# Shaping a helical minibinder for a bacterial TIR domain

The target is a TIR domain-containing protein from Bacteroidaceae, possibly a single domain of it, and the starting design is a 65-residue minibinder.

Target sequence: MNIFVSYTTKDSEVTLHRLNEISIKLRQIGYVYIDIIHNNSQDKQKRVFEELDNSDVIILIISNNVYNSKWVIKEIERAYKQFTPIVPFTINEIINSKTETLYIKIHSLSEKYKQINHVLSIE

Starting binder sequence: MSEEEIEEFLDSFEDPDERAMAKIIMKFLKARFKERGNEKFLERILKWLKKLKKLFKKFAKKKKK

The binder rests on the target through its second and third helices. On helix 2, D17 and E18 form salt bridges with target K105 and K112, while M21, I24 and F28 cover a surface that includes target Y67, Y80, P88 and Y113. Helix 3 follows the target's last helix and tail, from K112 to E123.

All structures and binding outcomes here are computed, and none has been measured. Each design adds substitutions to the baseline, the best binder so far.

## Design 1: E18D+F28Q+F59M

Binder E18 pairs with target K112, F28 lies against target E77 and Y80, and F59 touches target K112 and Q115. Binding with these substitutions is predicted to improve, and all three are kept.

D18 and M59 retain their partners, while Q28 forms hydrogen bonds with target Y113 and the backbone of target I76. Those bonds may help, though no substitution is tested alone.

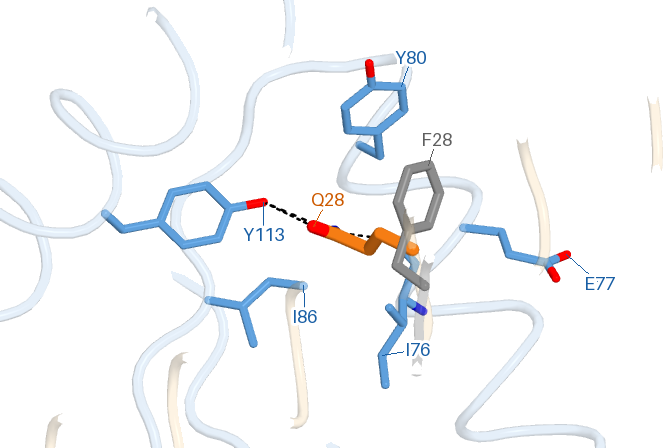
F28Q, with the old side chain in gray, the new one in orange, and target residues including I76, Y80 and Y113 in blue. Here and below, any dashes link polar atoms that lie close in one sampled model; the discussion ignores those that don't recur across predictions.

## Design 2: K23E+K27H

Both binder lysines sit on helix 2 against target Y67, and K27 also reaches target I73. Applied to the baseline, the pair favors predicted binding and is carried forward.

E23 and H27 still touch target Y67, so their contacts explain little. Reducing the positive charge of a lysine-rich binder may contribute.

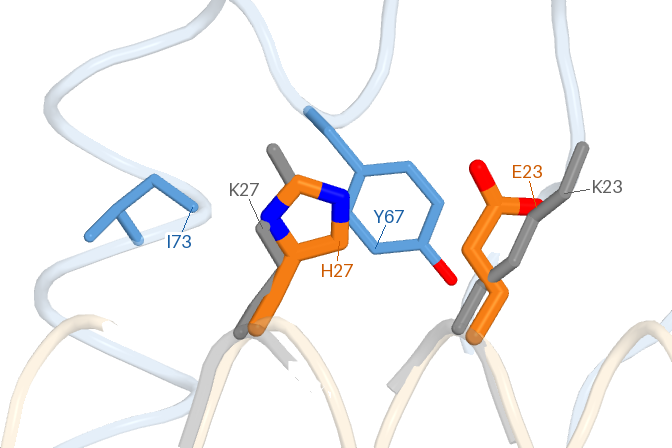
K23E and K27H beside target Y67 and I73.

## Design 3: D11E

Binder D11, on helix 1, has no lasting contact with the target. The variant is expected to bind on par with the baseline and is not kept. E11 also finds no partner, which probably makes its extra length unimportant.

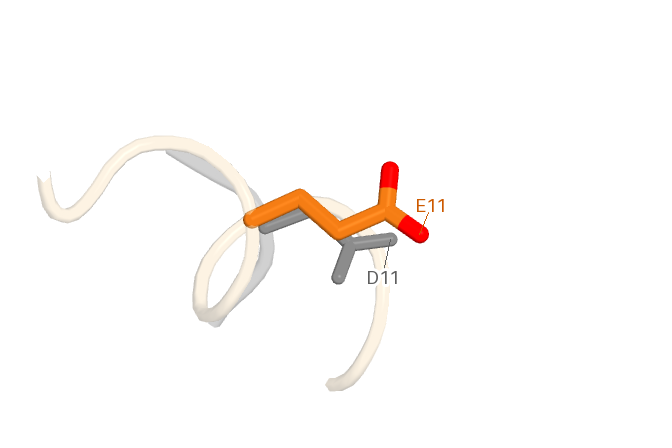
D11E, with no target residue near enough to draw.

## Design 4: A20L+E23L

On binder helix 2, A20 meets target P88 and E23 meets target Y67. The predicted outcome is a loss of binding, so the baseline stays.

The leucines gain no new partners, and binder M21 loses target I116. The added hydrophobic bulk may disturb how the helix sits, but either substitution could be responsible.

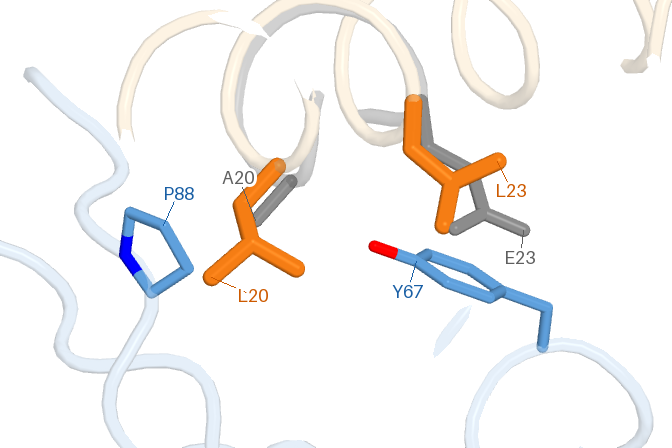
A20L and E23L beside target P88 and Y67.

## Design 5: W48H+F56W

On binder helix 3, W48 covers target V119, L120 and E123, while F56 touches target K112 and I116. Against the baseline, modelled binding is stronger, and both substitutions stay.

H48 touches only target L120. W56 forms a hydrogen bond with the backbone of target K112. Tryptophan has a ring NH that phenylalanine lacks, a plausible source of part of the gain.

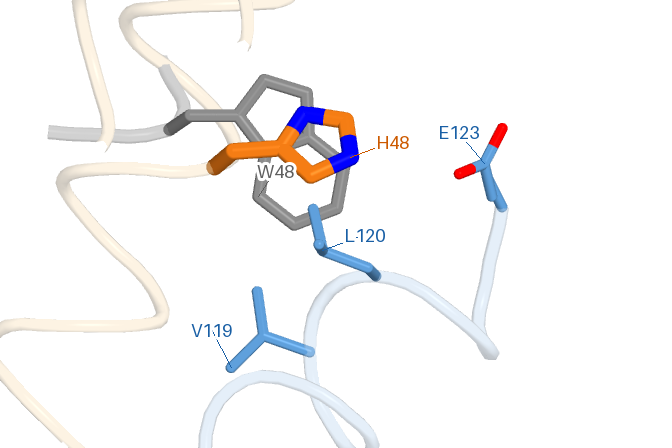
W48H near target V119, L120 and E123.

## Design 6: R32E+W56Y

Binder R32 leans on target Y80, and W56 bonds to the backbone of target K112. For this variant, predicted affinity declines, and neither substitution is kept.

E32 gains a hydrogen bond to target Y80. Y56 lies against target K112 and I116 but lacks the backbone bond, a loss that may outweigh the new interaction.

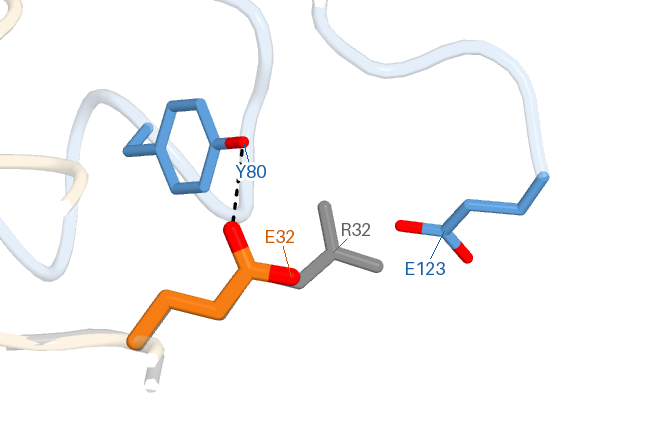
R32E near target Y80 and E123.

## Design 7: Q28Y+F33Y+L52I

Binder Q28 hydrogen-bonds to target I76 and Y113, F33 has no regular partner, and L52 only grazes target I116 and V119. Binding with the trio is predicted to improve, making it the baseline.

Y28 gives up the hydrogen bonds and lies across target I76, E77 and Y80. Y33 reaches target I122, and I52 settles against target I116 and V119. Together they probably bury more nonpolar surface.

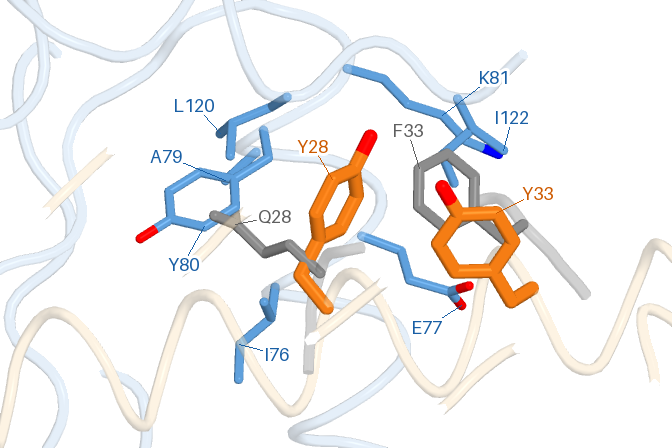
Q28Y and F33Y among target residues including I76, E77, Y80 and I122.

## Design 8: D18A+M21R

Binder D18 pairs with target K112, and M21 nestles among target P88, L109 and Y113. Applied to the baseline, these substitutions strongly disfavor predicted binding and are dropped.

The salt bridge disappears, R21 hydrogen-bonds to target Y80 and N117, and the binder shifts position. A charged arginine probably suits methionine's hydrophobic site poorly, though the missing bridge may also matter.

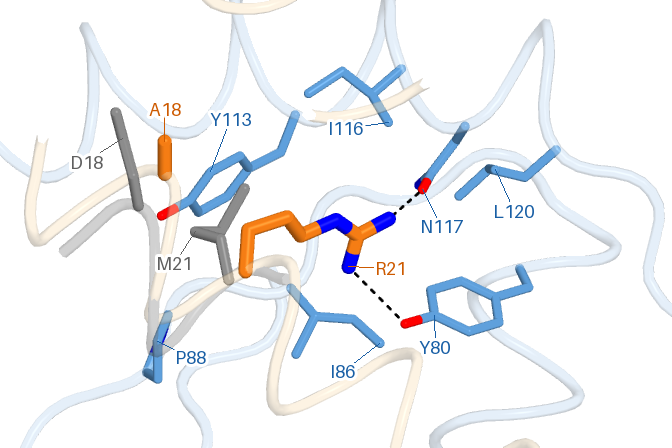
M21R and D18A with target residues including Y80, P88, Y113 and N117.

## Design 9: D15Y+Y28I+L55I

Binder loop residue D15 brushes target K112, Y28 covers target I76, E77 and Y80, and L55 touches target I116. The variant is expected to match the baseline, which stays.

Y15 finds no partner, I28 retains target I76 and Y80, and I55 adds target Q115 and V119. Packing gains and losses may cancel.

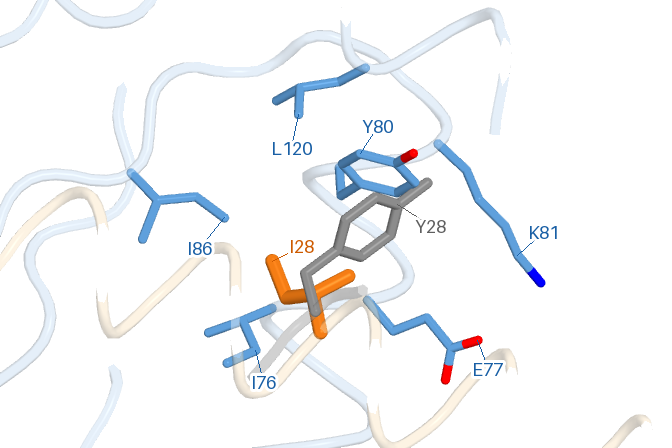
Y28I near target residues including I76, E77 and Y80.

## Design 10: M21G+W56Y

Binder M21 contacts target P88, L109 and Y113, while W56 contacts target K112 and I116. The computed outcome is a loss of binding, and the pair is discarded.

G21 makes a backbone hydrogen bond to target Y113, Y56 lacks the bond to target K112, and the binder moves. Glycine removes side-chain packing and tends to loosen helices, so both substitutions may contribute.

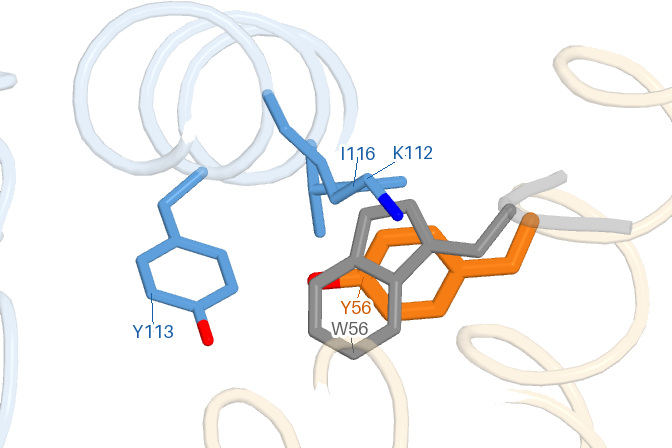
W56Y beside target K112, Y113 and I116.

## Design 11: D17N+R32I+K63E

Binder D17 pairs with target K105 but lies near negative target E93. R32 touches target K81 and I122, and K63 pairs with target E111. Predicted affinity holds steady, and the baseline is unchanged.

N17 hydrogen-bonds to target K105, I32 keeps target I122, and E63 loses contact. Relief from like-charge repulsion may offset the lost salt bridges.

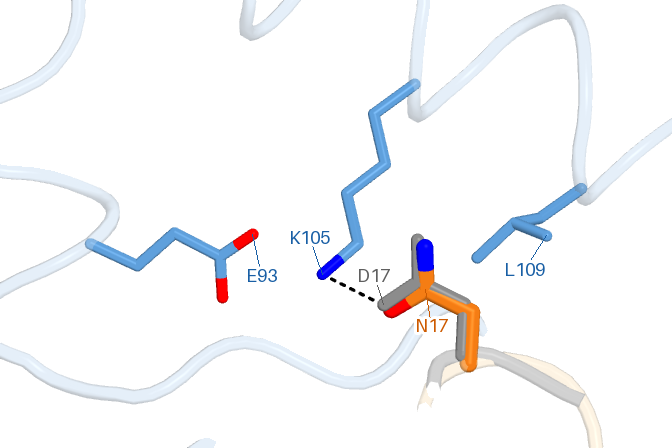
D17N near target E93, K105 and L109.

## Design 12: H48K

In the current baseline, binder H48 hydrogen-bonds to the backbone of target V119. Binding with H48K is predicted to improve, and the lysine is kept.

K48 rests on target V119 and bonds to the backbones of both target V119 and S121. Its flexible, positive side chain probably suits the carbonyls exposed where the target's helix ends.

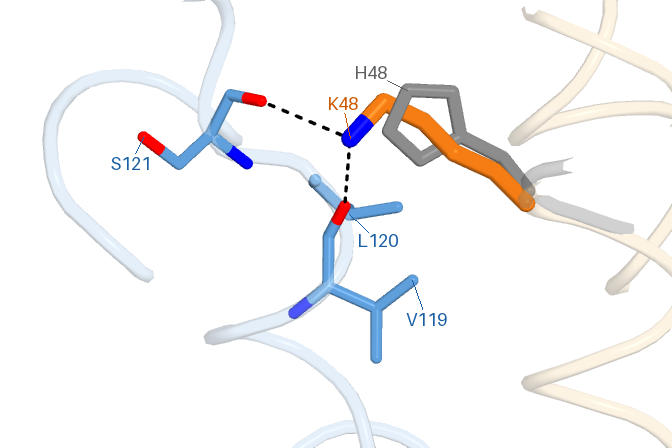
H48K beside target V119, L120 and S121.

## Design 13: D11E+I25A+R32E

Binder D11 has no partner, I25 touches target Y80 and L120, and R32 touches target K81 and I122. Applied to the baseline, the combination disfavors modelled binding and is set aside.

E11 remains out of contact, and A25 hardly reaches isoleucine's partners. E32 pairs with target K81 but approaches negative target E77. Lost packing, repulsion or both could explain the decline.

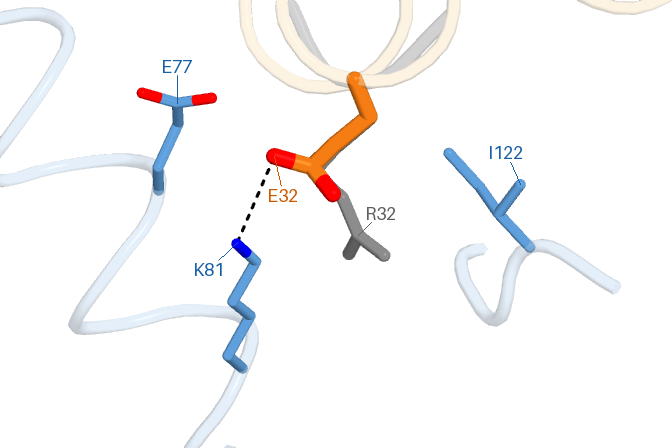
R32E near target E77, K81 and I122.

## Design 14: K48A

Binder K48 bonds to the backbones of target V119 and S121. The variant is expected to bind more weakly than the baseline, so lysine stays.

A48 only skims target V119 and has no side-chain hydrogen bond donor, supporting the idea that lysine's bonds matter.

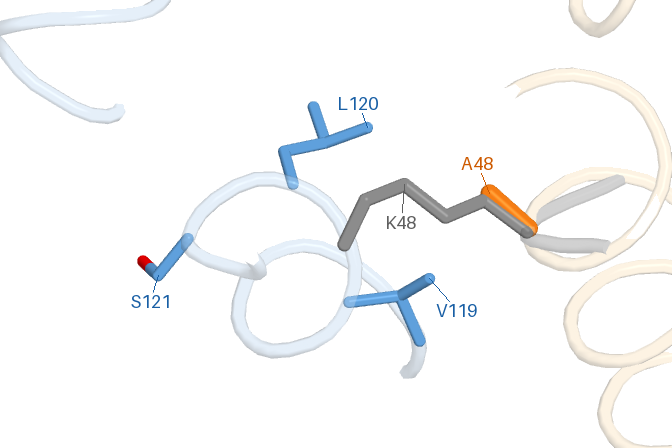
K48A beside target V119, L120 and S121.

## Design 15: E35K+K51E+K58E

Binder E35 lies near target E77, K51 rests on target V119, and K58 has no stable partner. The predicted outcome is no change in binding, and the baseline stands.

K35 forms a salt bridge with target E77, E51 retains target V119, and E58 stays free. The new bridge may be worth little because water competes for surface charges, or the other reversals may offset it.

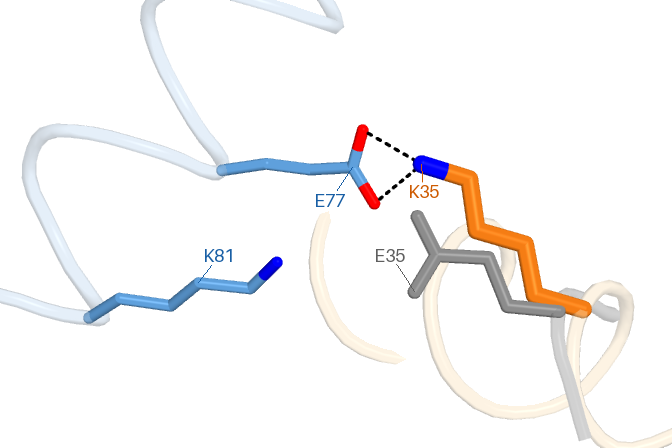
E35K near target E77 and K81.

## Design 16: A20S+E23D+L55Q

Binder A20, E23 and L55 touch target P88, Y67 and I116, respectively. Against the baseline, computed binding is equivalent, and nothing is carried forward.

Each new residue keeps the same partner, suggesting that these sites accept polar side chains of roughly similar size.

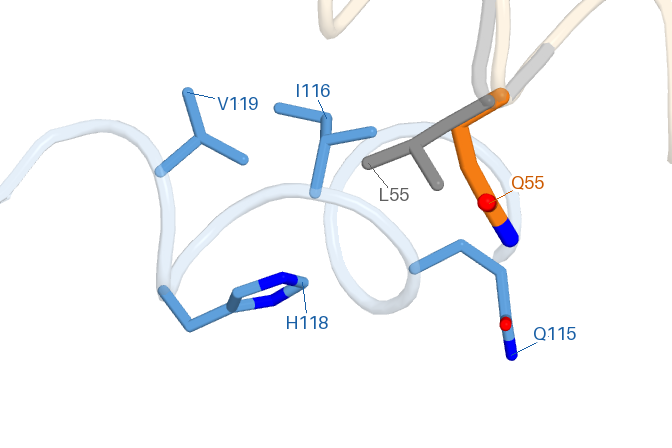
L55Q beside target Q115, I116, H118 and V119.

## Design 17: W56Y

Binder W56 lies against target K112 and I116 and bonds to the former's backbone. For this variant, predicted affinity declines sharply, so tryptophan stays.

Y56 keeps both neighbors but loses the hydrogen bond, while binder D17 and M59 lose packing against target K105 and E111. Tyrosine's hydroxyl probably cannot take the place of tryptophan's NH. This substitution could also account for the declines in designs 6 and 10.

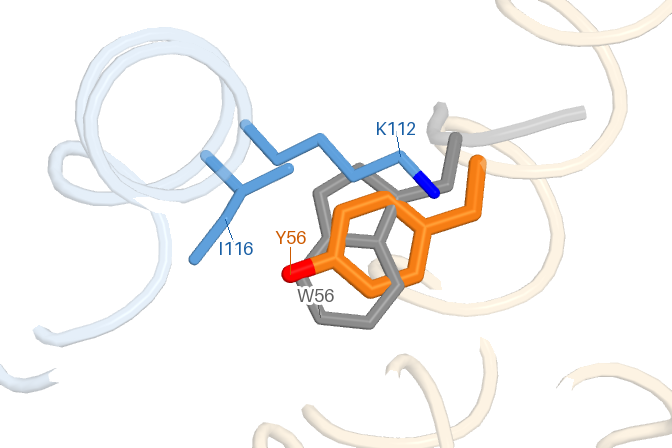
W56Y beside target K112 and I116.

## Design 18: I25A+R32E

Binder I25 contacts target Y80 and L120, and R32 contacts target K81 and I122. Predicted affinity declines, and the pair is not kept.

A25 now touches target I116, E32 only grazes target E77 and K81, and binder Y28 loses target I76. The contacts differ from design 13, but both variants lose isoleucine's packing, a possible shared cause that cannot be separated from R32E.

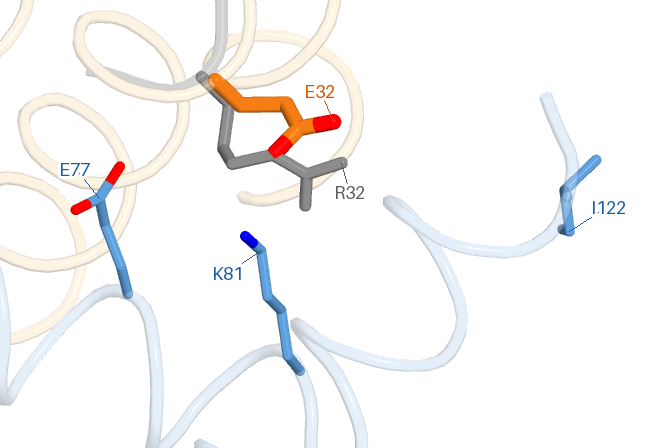
R32E with target E77, K81 and I122.

## The best binder and what the target favors

Design 12 is the best overall, with a confidently modelled interface and far better predicted binding than the start. It carries E18D+K23E+K27H+F28Y+F33Y+W48K+L52I+F56W+F59M.

Final binder sequence: MSEEEIEEFLDSFEDPDDRAMAEIIMHYLKARYKERGNEKFLERILKKLKKIKKLWKKMAKKKKK

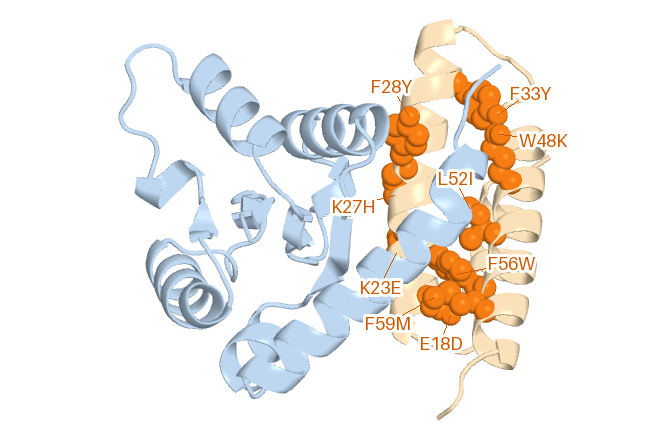
The final complex, with the target in pale blue, the binder in pale orange, and side chains that differ from the start as orange spheres.

The predictions most clearly favor helix 3 side chains that bond to the target's backbone: tryptophan at binder position 56 for target K112, and lysine at 48 for target V119 and S121. Single substitutions support both.

Grouped substitutions suggest that the rest of the interface favors hydrophobic packing. That means binder M21 against target P88, L109 and Y113, I25 and a sizeable residue such as Y28 around target Y80, Y33 on target I122, and I52 on target I116 and V119. Binder I24 also packs broadly but is never varied. Peripheral charges appear more flexible, and an added salt bridge need not improve predicted binding.

The predictions argue against tyrosine at binder position 56 and alanine at 48. They also disfavor A20L+E23L, I25A+R32E and especially D18A+M21R, though the responsibility within each pair is unresolved.